# Mutating a nanobody against a Rhodobacterales globin

A methionine at the end of a helix is the landmark of this site on the globin domain-containing protein from Rhodobacterales. In the starting model, the nanobody's framework lay against it, while the CDR3 loop reached between the target's helices.

Target sequence: MPLEPQQIDLIRESFDVLKKNPNRRSVEFYQAFFARAPEVKGMFREDLEGQGMRFLTTLSLIVGHLDRPEAIDSRLEELGHTHRAMGVTPEQFGPMGEALIEVLENALGEGFTAEARKAWEAGFAEISQFVIAKGGIGAD

Starting nanobody: QLQLVESGGGLVQAGGSLRLSCTASGSVFSMGWFRQGPGKEREFVAVIRWGDGRTYYVDSVKGRFTISRDNAKNTLYLQMNSLKSEDTAVYYCAALLALLSLELYWGKGTRVTVSS

In silico complex, binder last:
């Protein structure tokens, strides 16, 4: 169930690469996300840095607790409730994960190994499932 | 920096109508209305997803309230018809700026009072 220590190391190492150019990666993330889910784009596309930086802030919190994920359970549950209230649906999480993988591939190139990819896919799937379930996203 | 500015509150008799507005100064994923009645917790009223226009309402206002948007004016609306005394509250505009954002952004609120 929890990620293995090697998987946590792979995620943190690759996330450190994203953090080297956070404004650029924020824009890239949202561009990739909008390409996959155009129905979710905001009213003003020029604020992609701001939207992406908020995503990276949440991702930083999650990555920082991968070895003790229960420490942020209440914060993730509250995030789930907020997102349910604001009309988020389960279908929106898949394209977000795909966009994140694309940004990692672009940032790391050949350094983004199959093992790192699997670690990120597993980690994102686990967080998405927790937020969806605990927030009641898609219920009713 | 995002700013949300509400307007349109006021005093109205039961059965009457009001239209609330909320203007956003930046990009949003979704926007909605919450309200806080006297002595009560803040509660969800309605939301619209900005990308596809999909709407959701709390049961107590379905059929009476309509949420809509004007992309050109960057403005969210709440048309409130057949108002009841229990709709009396401060109405708050709220925005989710991006998926997985940790916090909502809130307006200052606009007061609606429904008299019998």
């Amino acid at each position: 169930m929890p990620l293995e220590p090697q998987q946590i190391d792979l995620i943190r190492e690759s996330f450190d690469v994203l953090k080297k150019n956070p404004n650029r990666r924020s824009v890239e993330f949202y561009q990739a996300f909008f390409a996959r889910a155009p129905e979710v784009k905001g009213m003003f596309r020029e604020d992609l840095e701001g939207q992406g930086m908020r995503f990276l802030t949440t991702l930083s919190l999650i990555v920082g607790h991968l070895d003790r994920p229960e420490a942020i359970d209440s914060r993730l549950e509250e995030l789930g409730h907020t997102h349910r209230a604001m009309g988020v649906t389960p279908e929106q999480f898949g394209p977000m994960g795909e966009a994140l993988i694309e940004v990692l591939e672009n940032a790391l190139g050949e350094g983004f190994t199959a093992e790192a990819r699997k670690a990120w896919e597993a980690g994102f799937a686990e967080i998405s499932q927790f937020v969806i379930a605990k927030g009641g996203i898609g219920a009713d | 920096q995002l700013q949300l500015v509400e307007s349109g509150g006021g005093l109205v008799q039961a059965g009457g109508s009001l239209r609330l507005s909320c203007t956003a100064s930046g990009s949003v994923f979704s926007m909605g209305w919450f309200r806080q009645g006297p002595g009560k917790e803040r509660e969800f009223v309605a939301v619209i997803r900005w990308g596809d226009g999909r709407t959701y309402y709390v049961d107590s206002v379905k059929g009476r309230f309509t949420i809509s948007r004007d992309n050109a004016k960057n403005t969210l609306y709440l048309q409130m018809n057949s108002l009841k005394s229990e709709d009396t509250a401060v109405y708050y505009c709220a925005a989710l700026l991006a998926l997985l954002s940790l916090e909502l952004y809130w307006g200052k609120g606009t007061r609606v009072t429904v008299s019998s």

All structures and effects described here were computed, and none was measured experimentally. Numbering is sequential along each chain and follows no antibody scheme. Each mutant was built on and compared with the current lead, the best design up to that point.

## The CDR1 edge and the CDR3 tip

With asparagine in place of binder Ser27, predicted affinity decreased. The serine had rested against target Phe44, whereas the asparagine lay against Met43. The longer amide may have fitted this loop less well, and the starting design stayed the current lead.

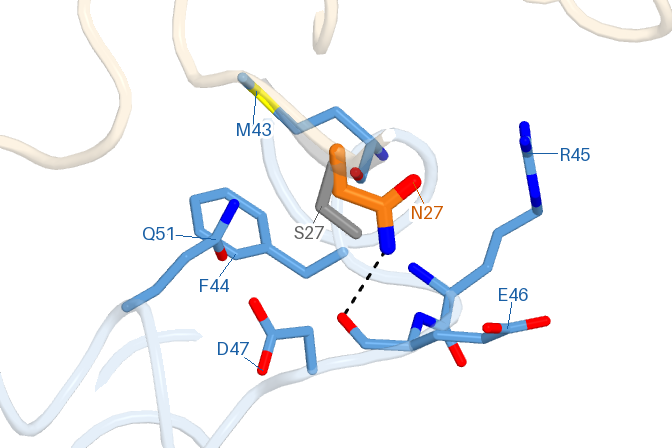
Asparagine in place of binder Ser27 near target Met43, Phe44 and Asp47, with the old side chain gray, the new one orange and target residues blue. Dashes in these pictures mark polar contacts in a single prediction; the description keeps to bonds found in a majority of the models.

Phenylalanine in place of binder Leu100, together with proline in place of Leu104, ranked far worse. Leu100 had nestled among target Phe55, Phe93 and Met96, its backbone hydrogen-bonded to Thr58 and His83, while Leu104 had covered target Thr82 and Met86. The mutant could not be placed reliably on the target, and neither mutation could be blamed individually.

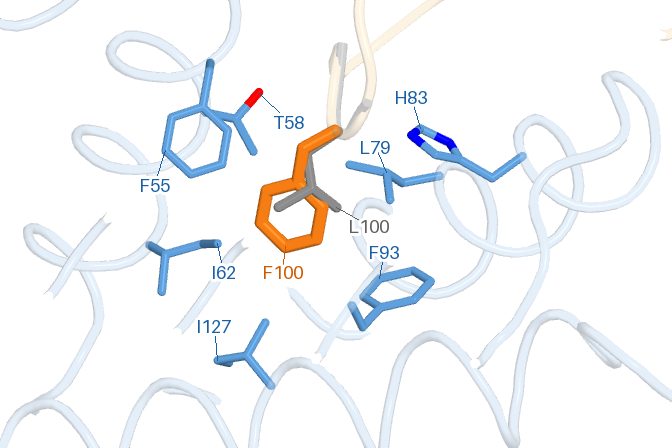
Phenylalanine in place of binder Leu100, with target Phe55, Thr58, His83 and Phe93.

## The CDR2 flank

Arginine in place of binder Tyr56, plus alanine in place of Ser101, was predicted to boost binding, and both entered the current lead. The tyrosine had leaned on target Gly87. The arginine formed a salt bridge with target Asp140 and a hydrogen bond to the backbone of Arg84, despite that residue's like charge. Position 101 only grazed the target before and after. The new polar contacts offer a plausible explanation, but neither mutation was tested alone.

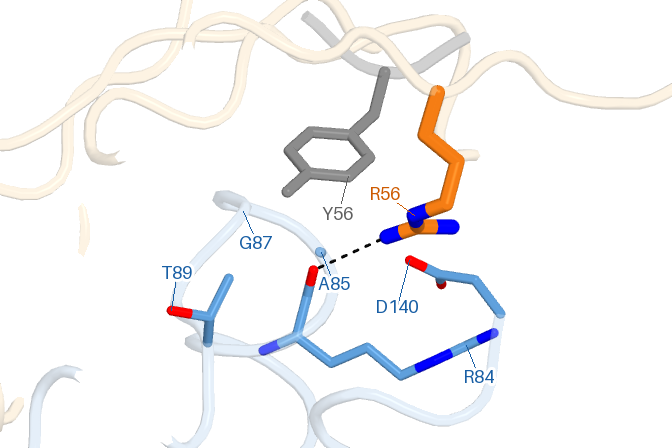
Arginine in place of binder Tyr56, with target Arg84, Gly87 and Asp140.

## CDR3 between the helices

A mutant with isoleucine in place of binder Leu97 and glutamine in place of Leu100 was expected to be a weaker binder. Isoleucine preserved the contacts with target Gln51 and Arg54. Glutamine kept target Phe55 and Thr58 but lost Met96 and the backbone bond to His83, so a polar amide may have suited this greasy pocket poorly. Gains elsewhere, including a salt bridge from the binder's own Arg54 to target Glu91, did not compensate.

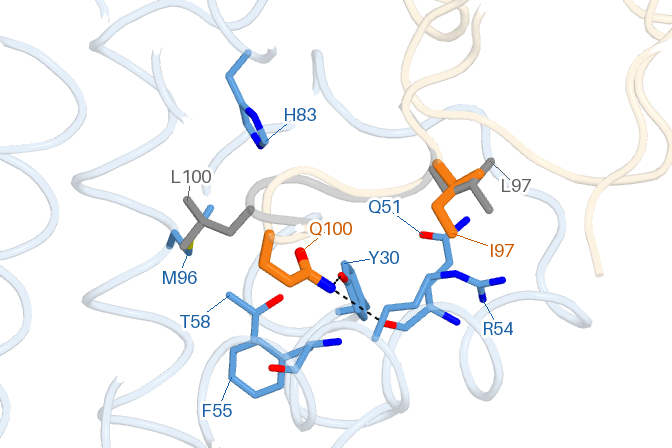
Glutamine in place of binder Leu100 and isoleucine in place of Leu97, with target Gln51, Arg54, Phe55 and Met96.

Predicted affinity decreased sharply with tryptophan in place of binder Ile48 and tyrosine in place of Leu96. The tyrosine retained target His83 and Met86, adding contact with Thr82 and a hydrogen bond to His83. Ile48 had brushed target Met86, and the tryptophan found no consistent partner. These contacts do not explain the drop, though either large ring might have crowded its surroundings.

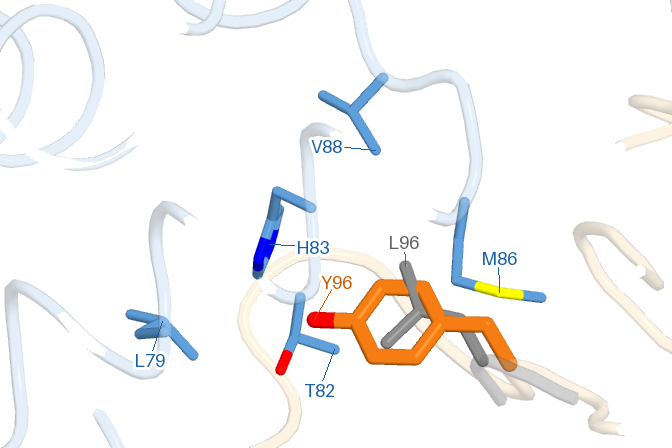
Tyrosine in place of binder Leu96, with target Thr82, His83 and Met86.

Valine in place of binder Leu99 ranked better and was carried forward. Like the leucine, it touched target Val88 and Met96, but it added Phe33 and gave up a backbone hydrogen bond to Tyr30. Elsewhere, binder Arg49 bonded to the backbone of target Gly87, and binder Asp52 met target Glu39. The more compact side chain may have let the loop settle better.

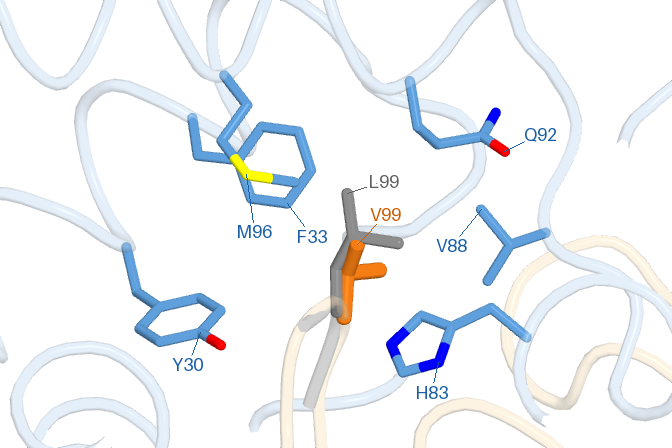
Valine in place of binder Leu99, with target Tyr30, Phe33, Val88 and Met96.

With proline in place of binder Leu97, predicted affinity increased, and this mutant became the current lead. The backbone bond to target Gln51 and the contact with Arg54 both persisted. Binder Phe29 and Val99 picked up target Gln92, while binder Arg56 lost its salt bridge. Since position 97 kept the same partners, proline may have helped by stiffening the loop in a suitable shape.

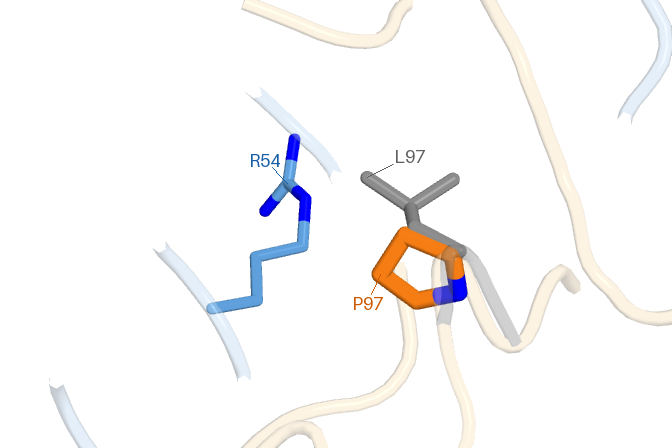
Proline in place of binder Leu97, beside target Arg54.

Isoleucine in place of binder Leu104 left predicted affinity essentially unchanged and was not adopted. It held on to target Thr82 but let go of Met86, while binder Val28 gained target Met43. This particular contact with Met86 therefore seemed dispensable.

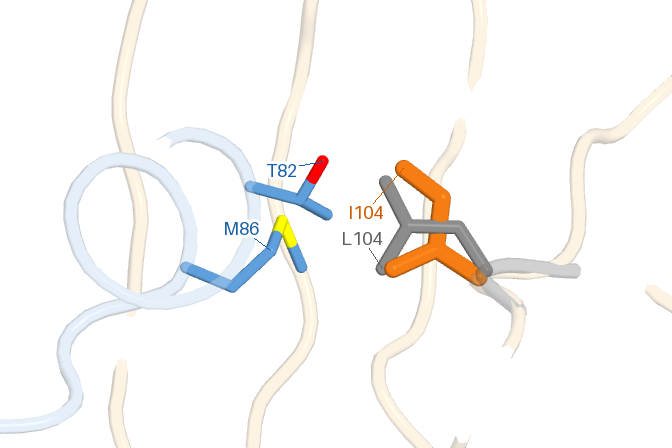
Isoleucine in place of binder Leu104, with target Thr82 and Met86.

Histidine in place of binder Leu100 was predicted to diminish binding. It kept target Phe55 and Thr58, reached the target's Phe29, Tyr30 and Arg54, and bonded to the backbone of Gln51. However, it lost target Met96, and the backbone bond to His83 passed to binder residues 99 and 101. As with glutamine, a polar group was probably a poor substitute for leucine here, even with new neighbors to touch.

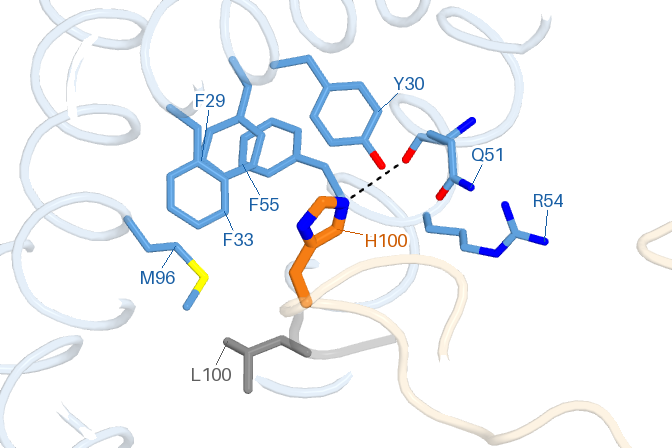
Histidine in place of binder Leu100, with target Phe29, Tyr30, Gln51, Phe55 and Met96.

## Around target Met86

Alanine in place of binder Ser30 made the nanobody much less likely to bind, by the model. The serine's hydrogen bond to the backbone of target Met86 gave way to simple packing, and neighboring binder Phe29 lost target Gly87 and Gln92. The Arg56 salt bridge returned without rescuing the mutant. The serine hydroxyl probably helped hold CDR1 in register.

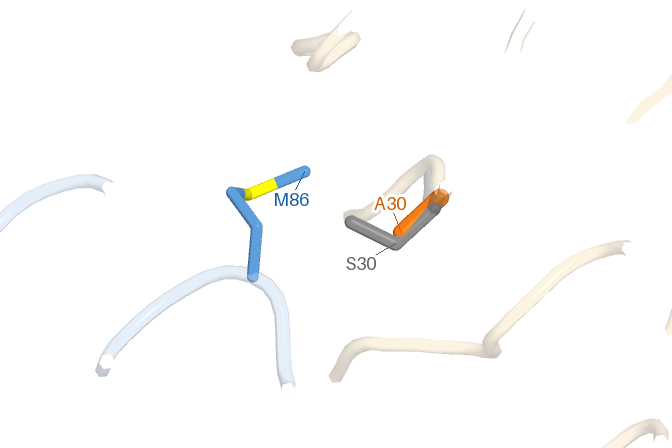
Alanine in place of binder Ser30, beside target Met86.

Valine in place of binder Gly32 ranked far worse. Glycine had scarcely reached target Met86, whereas valine pressed against it, and binder Phe29 again lost target Gly87 and Gln92. The likely reading is that glycine left room for the methionine, and filling that room shifted the nearby contacts.

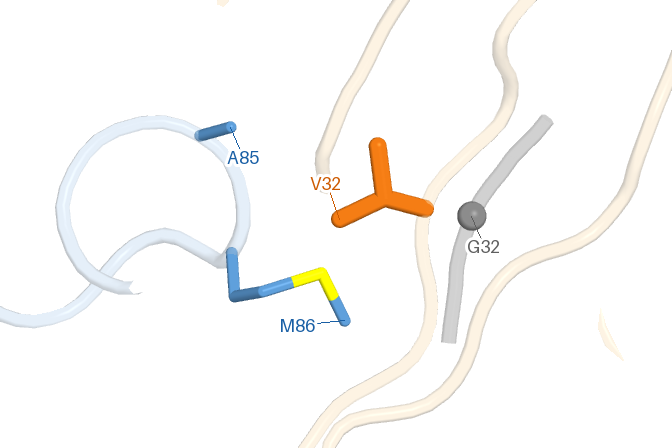
Valine in place of binder Gly32, with target Ala85 and Met86.

Leucine in place of binder Ala94 was expected to give a weaker binder. A glancing approach to target Met86 became direct packing, but binder Phe34 lost its own contact with that methionine. The added bulk apparently displaced an existing interaction.

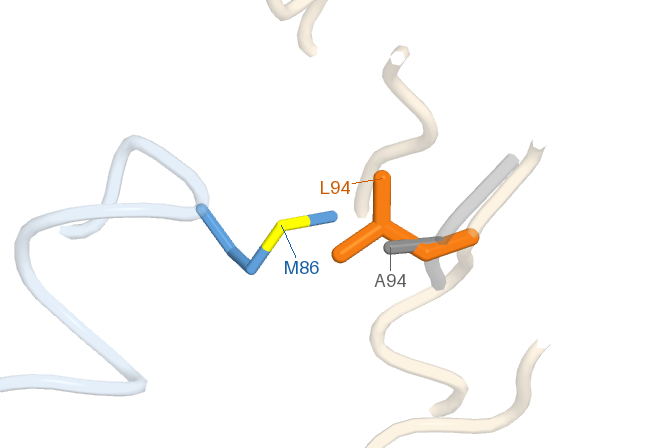
Leucine in place of binder Ala94, beside target Met86.

## The Phe55 pocket and the Gly87 loop

Phenylalanine in place of binder Leu100, this time alone, ranked about level with the current lead, which kept its leucine. The ring preserved leucine's contacts and added packing against target Thr58, Ile62, Leu79, Phe93 and Phe124. Lost contacts between binder Phe29 and target Gln92, and between binder Ala98 and target Arg54, may have offset this. The result points to Pro104 as the trouble in the earlier double mutant, although the background had since changed.

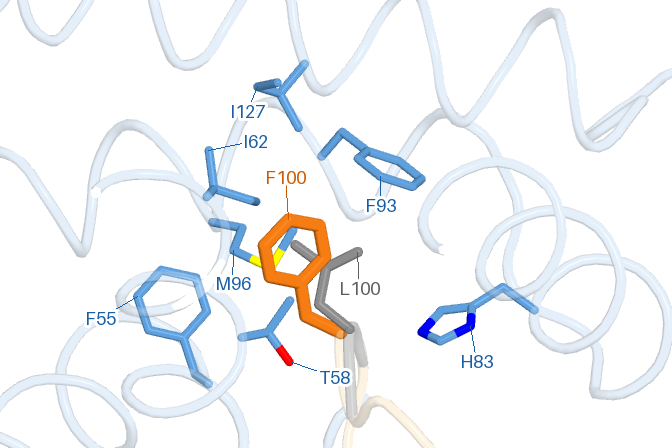
Phenylalanine in place of binder Leu100, with target Phe55, Ile62, Phe93 and Met96.

Combining phenylalanine in place of binder Arg49 with leucine in place of Pro97 was predicted to diminish binding greatly. The arginine had touched target Glu39 and hydrogen-bonded to Thr89 and the Gly87 backbone. Phenylalanine, whose ring cannot make those bonds, lay against target Val40 and Gln92. Leucine kept proline's partners but undid an earlier gain, so both mutations may have contributed.

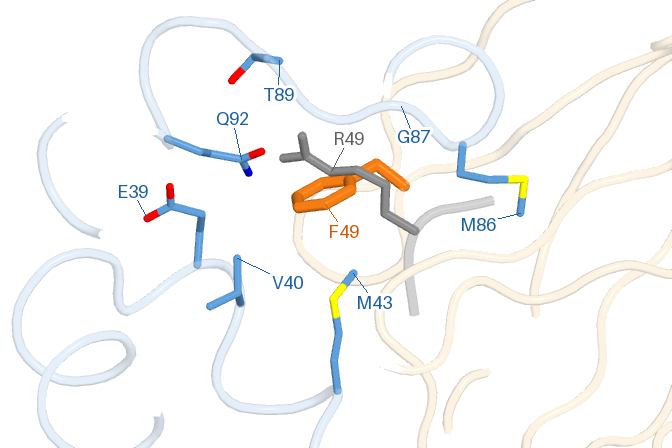
Phenylalanine in place of binder Arg49, with target Glu39, Val40, Gly87, Thr89 and Gln92.

## The Met86 face and the sides of CDR3

With histidine in place of binder Gly32, predicted affinity decreased steeply. Glycine had sat just within reach of target Met86, and the mutant yielded no trustworthy bound arrangement. Its contacts could not be read, but crowding would fit both this result and the one for valine.

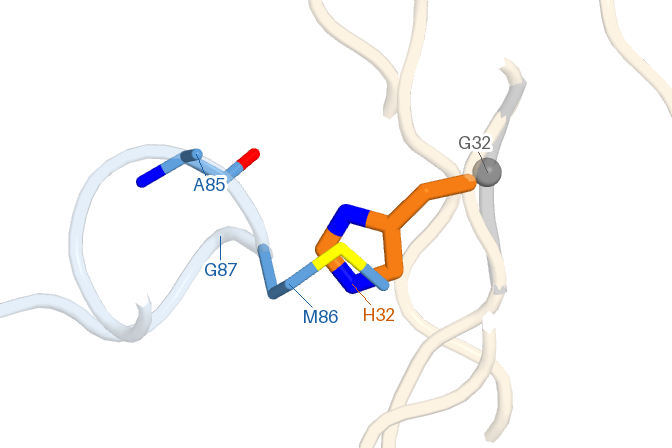
Histidine in place of binder Gly32, laid onto the earlier design's pose, with target Ala85, Met86 and Gly87.

Leucine in place of binder Gly32, paired with threonine in place of Val99, was expected to make a far weaker binder. Val99 had contacted target Phe33, Val88, Gln92 and Met96, but the mutant's position on the target was too uncertain to interpret. Bulk beside target Met86 could have been enough, judging from the other Gly32 mutants, so the threonine's own effect remained unknown.

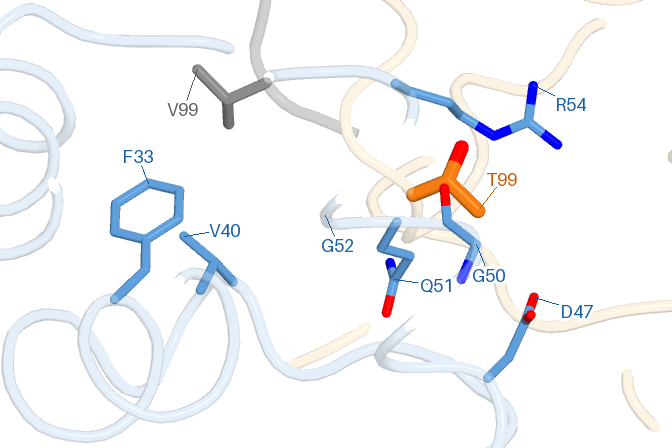
Threonine in place of binder Val99, laid onto the earlier design's pose, with target Phe33, Val40, Gln51 and Arg54.

Histidine in place of binder Leu102 ranked worse. Leucine had rested on target Thr58, whereas histidine only skimmed Thr57, Thr58 and Leu79. Binder Ala98 also lost target Arg54. The flat, polar ring presumably matched this helix surface less well.

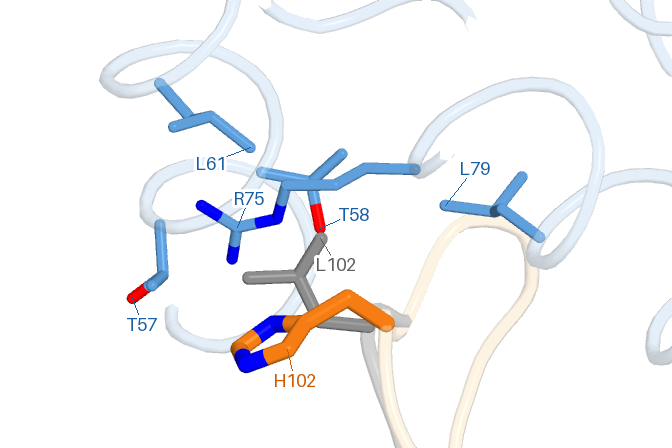
Histidine in place of binder Leu102, with target Thr57, Thr58 and Leu79.

## The whole interface

The best design carried arginine in place of Tyr56, proline in place of Leu97, valine in place of Leu99 and alanine in place of Ser101. It ranked far better than the start, and its interface was predicted with confidence.

Final nanobody: QLQLVESGGGLVQAGGSLRLSCTASGSVFSMGWFRQGPGKEREFVAVIRWGDGRTRYVDSVKGRFTISRDNAKNTLYLQMNSLKSEDTAVYYCAALPAVLALELYWGKGTRVTVSS

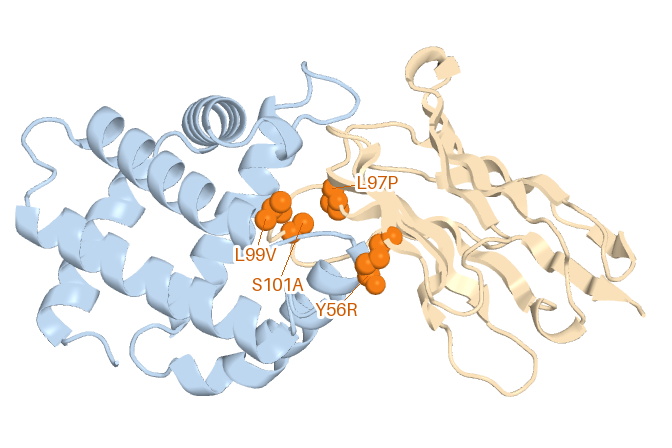
The final complex, with the target pale blue, the binder pale orange and the side chains that differ from the start as orange spheres.

The predictions favor a largely nonpolar CDR3 between the target's helices. That means proline at binder position 97, a compact valine at 99, leucine or phenylalanine at 100 against target Phe55 and Met96, leucine at 102, and leucine or isoleucine at 104. Around target Met86, they favor keeping binder Phe34, Val47 and Leu96 as a hydrophobic lining, with Gly32 and Ala94 small enough to leave room.

Along the target stretch from Arg84 to Thr89, they favor hydrogen-bond donors that reach the backbone. The evidence is clearest for binder Ser30, since Arg49 and Arg56 were only tested in double mutants. By these predictions, a designer should avoid polar side chains at binder positions 100 and 102, loss of the Ser30 hydroxyl, and extra bulk facing target Met86.